Substitutions in a Minibinder Against a Snake Galectin

The target, a galectin from Colubridae or possibly one domain of it, had this sequence: MHIFLIFALTFTLSAQQDSRGTNDDCRLSSNQGNSPGINTGSRFSSNQVMLPFKNIIPGGLKPKMTFIIRGFVPWKASSFGIDFVAGPDIALHINPRLSQGTVVRNSFLKGSWGPEELDLPFNPFEYGKFFELSISCGKYQFIVYANDEFLFSYTHRYIDFQKINTLKINGDVIFSYIQY

The starting design was a 69-residue minibinder: QKYYIAKTKEEVRENVAALKEAFLEKKGVDPSGKAGVDFLKDLFKAAKEAGFSKEEIKEMKQELKEAAQ

In silico complex, binder last:
Amino acid sequence: MHIFLIFALTFTLSAQQDSRGTNDDCRLSSNQGNSPGINTGSRFSSNQVMLPFKNIIPGGLKPKMTFIIRGFVPWKASSFGIDFVAGPDIALHINPRLSQGTVVRNSFLKGSWGPEELDLPFNPFEYGKFFELSISCGKYQFIVYANDEFLFSYTHRYIDFQKINTLKINGDVIFSYIQY
Amino acid sequence: QKYYIAKTKEEVRENVAALKEAFLEKKGVDPSGKAGVDFLKDLFKAAKEAGFSKEEIKEMKQELKEAAQ
């Protein structure tokens, strides 16, 4: 069975958005790739279709909750992030850095980043590939699978779960589905 | 809660353009695994809910198929 048959099934699409708010970046000034001429140099903007995603987790995070995220890494992606946010804090920041081939995990607490965690048995985030993440909130740690294989765990650094009430996804990724 | 990719026709078209661009890169795209199949099913469902006709959906499928060659 070849991938072309799968594609023949597929064009029902809805998506995107490019950020009006753009990843907060004061792009407002800096995000500008090119001179105005409005040209194809806006590929960076295309890579931001559907982002940023921001939605409330009703009642905040609770043990046994599982988040399913399906996405695709477009060619030339630089990085993207998935954030579990509690007000000014980020309880878990998952940051695939495609140019470096790493997936950084960290927390932003009380105005600063903590120590980065980098260990992975494999990296599922590759140019031109689809992925599915399962992110589960356990009692003591987040447990993350990618494509049904264990990817990493992350011991909780922020434990006031009810305040972790916002999921954000930003950066160079195209996602099709989020469930929680 | 379930949250699909775009909810409007404009958002759908932007996502299609992004995928088409990605498929036109010469490095190959591997949609054959479960994640790819499921992603595309999500996209189909979202577009139907955004109001595209069956004919429009068929055209977009063909467009992506050609881009993936």

The site centred on target strands bearing F53, R70, F72, F130 and I174 to Q179, flanked by loop residues such as W75. The binder began with a short strand paired against the target's backbone, followed by three helices. All structures and changes in binding described here were computed, not measured.

1. Y4F+D38A in the binder was predicted to strengthen binding, and the variant became the current lead. In the binder's strand, Y4 had rested on target Y177, whereas F4 met target F53, N55, I178 and Y180 and hydrogen-bonded to I178 through its backbone. In helix 2, A38 kept the contact with target R70 while removing a negative charge near target E132. The pose shifted, and binder K34 gained a salt bridge to target D148. Better packing or less repulsion could have been responsible, but neither substitution was tested alone.

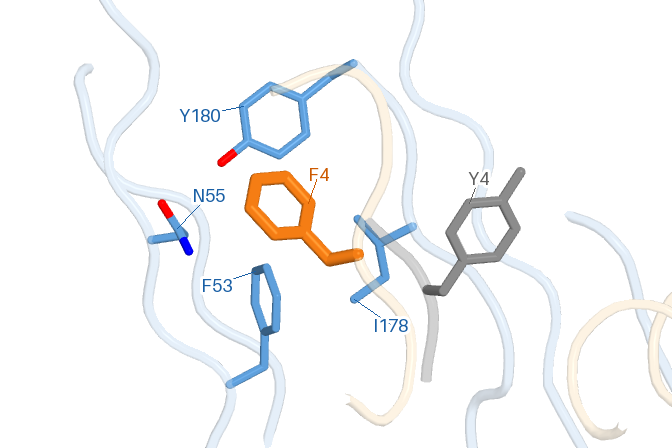
Y4F near target F53, N55, I178 and Y180, with the old binder overlaid on the new pose, the old side chain gray, the new one orange and target residues blue. The close-ups each come from a single predicted structure, whose polar contacts are dashed; the text counts only contacts that most of the models share.

2. In the calculation, K61E appeared to compromise binding. The lysine, in helix 3, had lain against target F7, while the glutamate found no lasting partner. A shorter, acidic side chain was plausibly a poorer match for that ring.

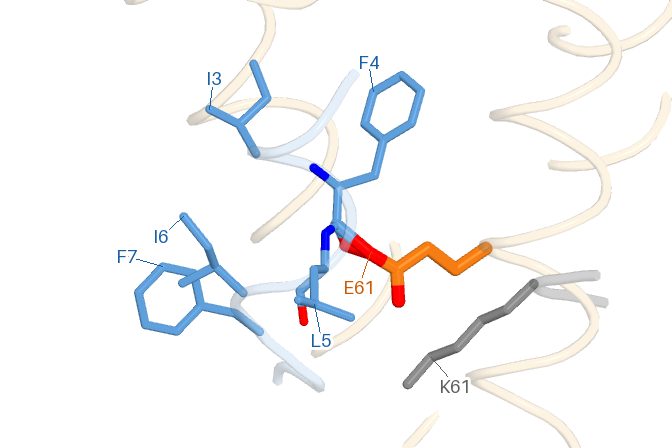
K61E beside target residues I3 to F7.

3. For the K61L variant, predicted binding deteriorated. Leucine traded target F7 for F11 as the pose moved, and binder E11 lost target V49. Both replacements for K61 thus gave up F7, and a hydrophobic contact elsewhere apparently did not compensate.

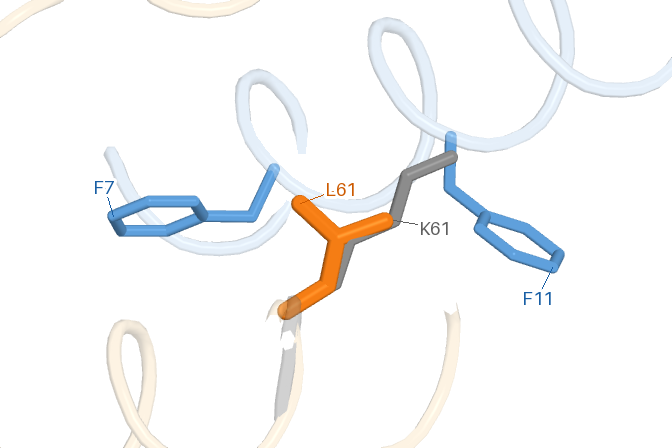
K61L with target F7 and F11, the old binder overlaid on the new pose.

4. A6V left the design a much weaker binder in the prediction. The alanine, in the loop after the binder's strand, had touched target M50. Valine made no stable contact, and binder E11 and N15 lost target V49 and M50, respectively. The branched side chain may have distorted the loop.

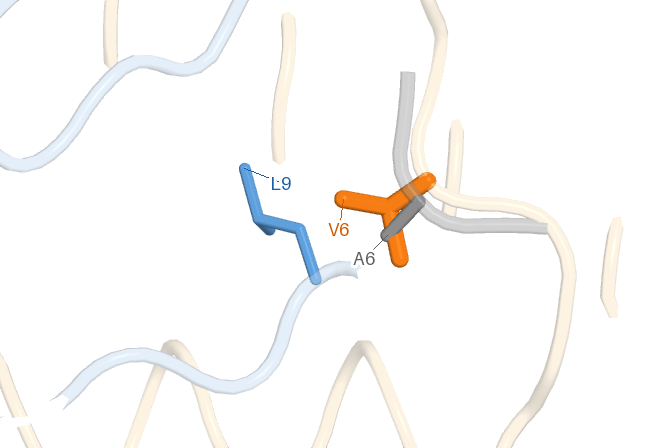
A6V near target L9, the old binder overlaid on the new pose.

5. E59F was predicted to strengthen binding, and this variant became the current lead. In helix 3, the glutamate had only grazed target R20, and the phenylalanine had no consistent target contact, so local contacts did not explain the gain. Any benefit was probably indirect: in the shifted pose, binder Y3 packed against target F53 and I178, and binder I5 against target L51, although some contacts with target V49, M50 and F175 disappeared.

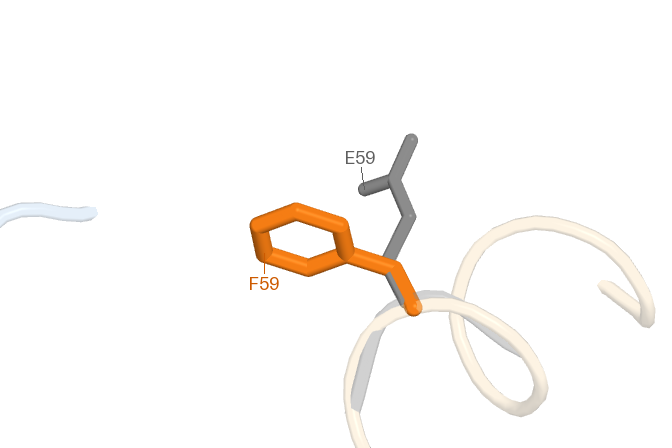
E59F, with the old binder overlaid on the new pose and no target residue close enough to draw.

6. By computation, V29P+G36A appeared to compromise binding severely. V29, in the loop between helices 1 and 2, had packed against target F72 and W75, and proline held neither. In helix 2, A36 met target F130 more fully than glycine had, but binder Y3 lost target N55 and Y180. Loss of the valine's packing was a plausible cause, though the pairing left this uncertain.

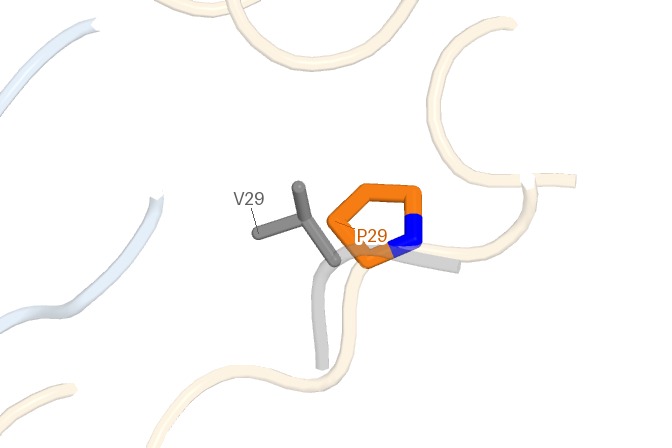
V29P, with the old binder overlaid on the new pose and no target residue within drawing range.

7. For the D42N variant, modelled binding declined. The helix 2 aspartate had formed a salt bridge with target R70 and a hydrogen bond to target S176. Neutral asparagine still touched target Y177, but offered R70 only a hydrogen bond and lost S176. Aspartate seemed better suited to engaging both polar partners at once.

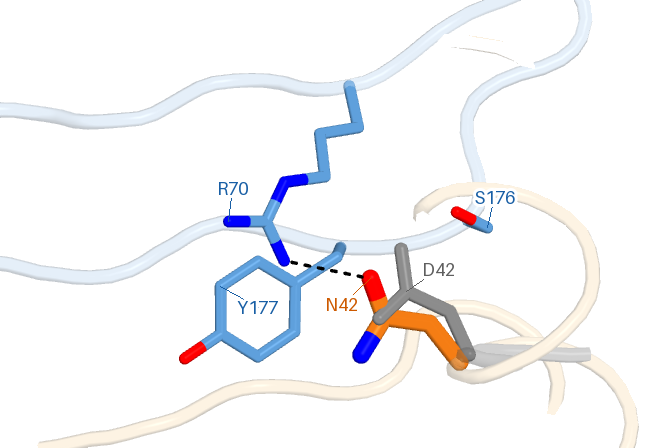
D42N with target R70, S176 and Y177.

8. V29S made the design a far weaker predicted binder. With small, polar serine replacing the valine that had lain against target F72 and W75, no reliable bound arrangement emerged. Taken with the proline variant, this suggested that the aromatic patch needed a well-fitted hydrophobic partner here.

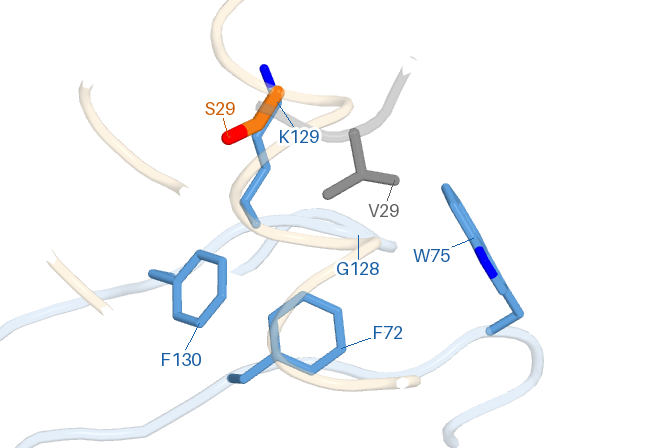
V29S overlaid on the earlier design's pose, near target F72, W75 and F130.

9. A6F+E25Y was predicted to weaken binding. Binder A6 had by now only brushed target L51, whereas F6 reached target I174 and S176. In helix 1, Y25 lay against target W75 as the glutamate had. However, hydrogen bonds from binder Y3 to target N55 and from the binder A22 backbone to target W75 vanished. One or both larger rings may have displaced these interactions.

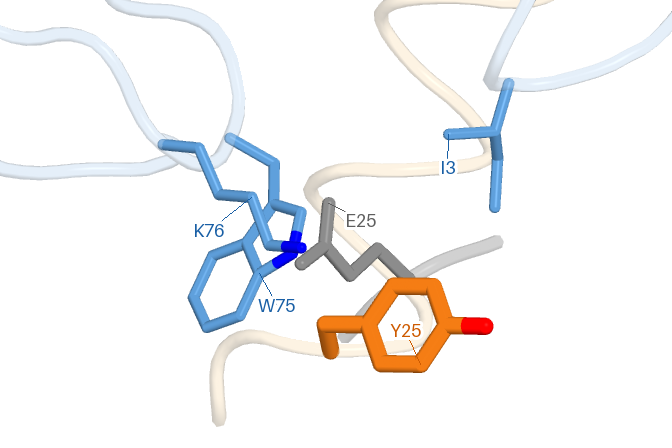
E25Y near target I3, W75 and K76.

10. In the model, T8Y appeared to impair binding greatly. Neither side chain at this loop position held a steady contact with the target. Nearby binder I5, however, lost target L51 and F53 and its backbone hydrogen bond to target S176. A threonine just before a helix often caps it, so the tyrosine may have unsettled the binder's local structure.

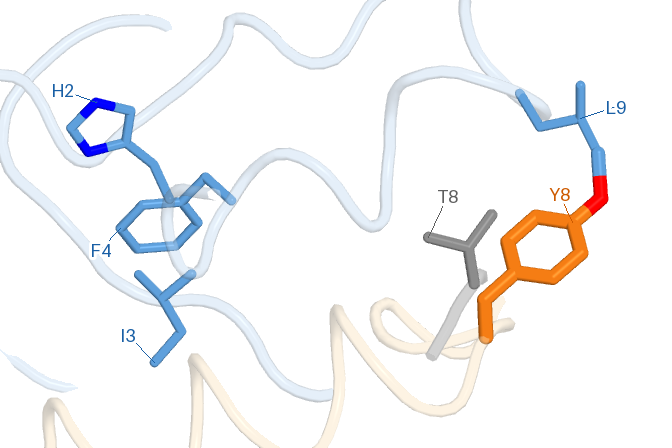
T8Y near target H2, I3, F4 and L9.

11. For the A22L variant, computed binding deteriorated sharply. The helix 1 alanine had packed against target F72, with its backbone hydrogen-bonded to target W75. Leucine touched both rings but lost that bond, and binder I5 came away from target L51, F53 and I178. The space probably suited only a small side chain.

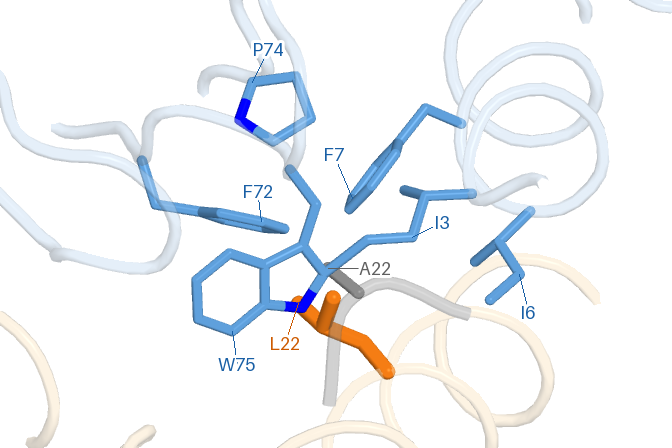
A22L among target residues including F72, P74 and W75.

12. A35L gave a stronger predicted binder, which became the current lead. In helix 2, leucine preserved the alanine's contacts with target F130 and F131 and extended to target N147. Binder V29 also gained target F130. Here there seemed to be room for a larger aliphatic group to cover the aromatic surface more fully.

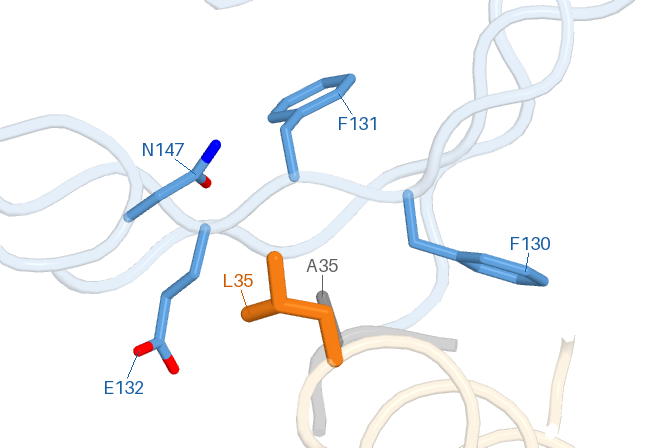
A35L with target F130, F131, E132 and N147.

13. L19F was predicted to weaken binding greatly. The helix 1 leucine had lain against target F72 and F130. Phenylalanine touched these and target W75 too, but the binder adopted a different pose. The rigid ring probably could not fit the original arrangement.

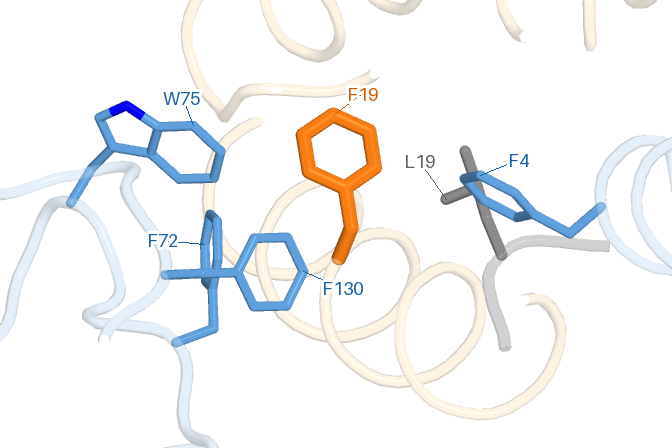
L19F with target F4, F72, W75 and F130, the old binder overlaid on the new pose.

14. According to the calculation, E11R+E25Y appeared to compromise binding badly. Both helix 1 positions kept their partners, target L51 and W75, respectively. Elsewhere, binder I5 lost target L51 and binder P31 lost target F130. The contacts at the substituted positions did not explain the decline, and E25Y, which accompanied both this loss and an earlier one, was never isolated.

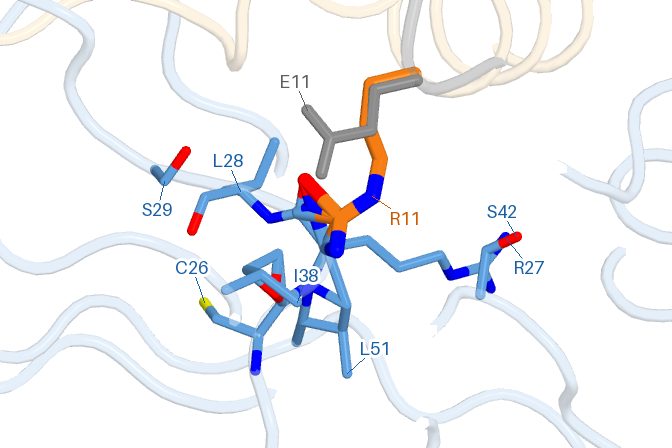
E11R near target L51, R27 and I38, the old binder overlaid on the new pose.

15. For the E11Q+N15F variant, predicted binding worsened. Binder Q11 met target M50 in place of L51. Also in helix 1, N15 had touched target I174, while F15 additionally covered target V49, F175 and S176. Meanwhile, binder Y3 lost target F53, and binder I5 lost target L51 and I178. The new packing may have come at the expense of the binder's strand and adjoining loop.

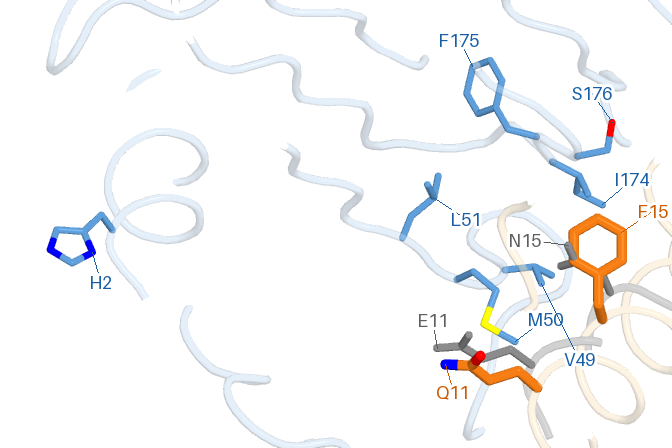
N15F and E11Q with target V49 to L51 and I174 to S176.

16. D42E left the design a weaker binder, as modelled. Glutamate retained the salt bridge to target R70 and the contact with Y177, but, like asparagine, lost target S176. Charge alone therefore seemed insufficient, and the extra methylene probably misplaced the carboxylate for that hydrogen bond.

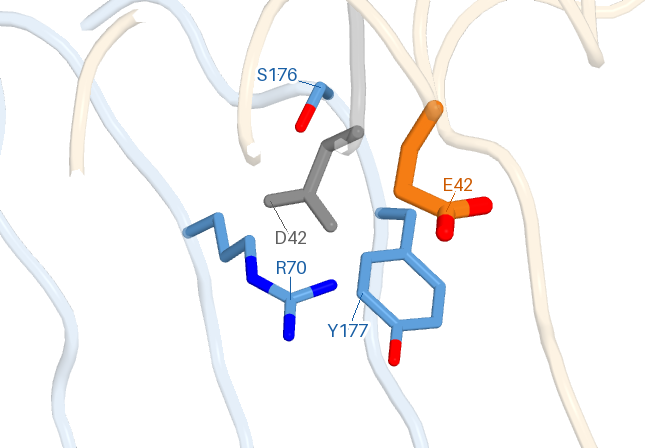
D42E with target R70, S176 and Y177.

17. N15Y+D30K was predicted to weaken binding. Binder Y15 reached beyond target I174 to V49, M50 and F175, hydrogen-bonding to the F175 backbone. Loop residue K30 only skimmed target F130, as the aspartate had. Binder Y3 and I5 both lost target F53, and I5 also lost target L51. The resemblance to the N15F variant suggested that a ring at position 15 competed with this packing, although both substitutions had companions.

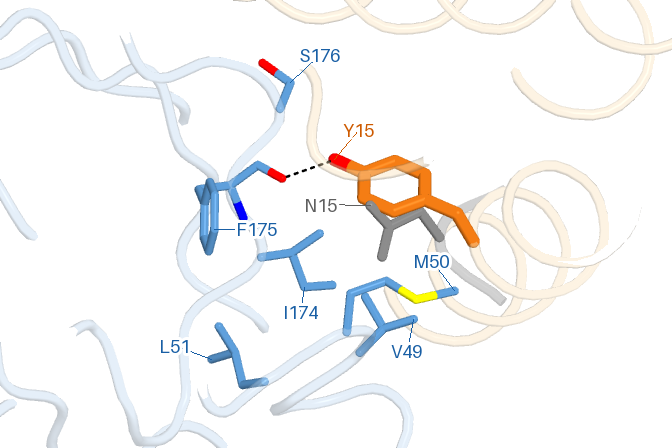
N15Y with target V49 to L51 and I174 to S176.

The best design overall was variant 12, carrying Y4F+A35L+D38A+E59F. It was predicted to bind far better than the start, with a confidently modelled interface.

Its sequence was: QKYFIAKTKEEVRENVAALKEAFLEKKGVDPSGKLGVAFLKDLFKAAKEAGFSKEEIKFMKQELKEAAQ

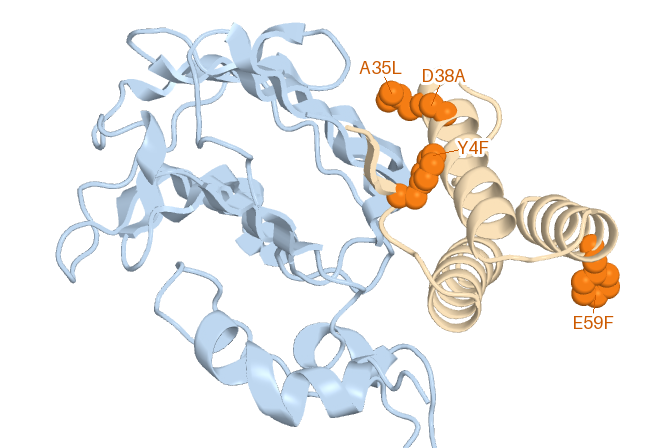
The final complex, with the target pale blue, the binder pale orange and side chains differing from the start shown as orange spheres.

The predictions favored a binder that held three neighbouring parts of this target. Along the target strand, binder Q1, Y3 and I5 made backbone hydrogen bonds to target Y180, I178 and S176. The aromatic Y3 and aliphatic I5 packed against target F53, while binder F4 ended up back on target Y177. On the aromatic patch of target F72, W75 and F130, the models preferred fitted hydrophobic groups: leucine at binder positions 19 and 35, valine at 29 and a small alanine at 22, alongside the untested F39. At the polar edge, they favored aspartate at binder position 42 to engage both target R70 and S176. The best design also had a neutral residue at 38, away from any charge clash with target E132, and a salt bridge from binder K34 to target D148.

The predictions argued against extra bulk at binder positions 6, 8, 19 and 22, serine at 29, and asparagine or glutamate at 42. Evidence against proline at 29 and rings at 15 and 25 was less certain because it came from paired substitutions. New contacts generally did not pay when they dislodged binder Y3 or I5.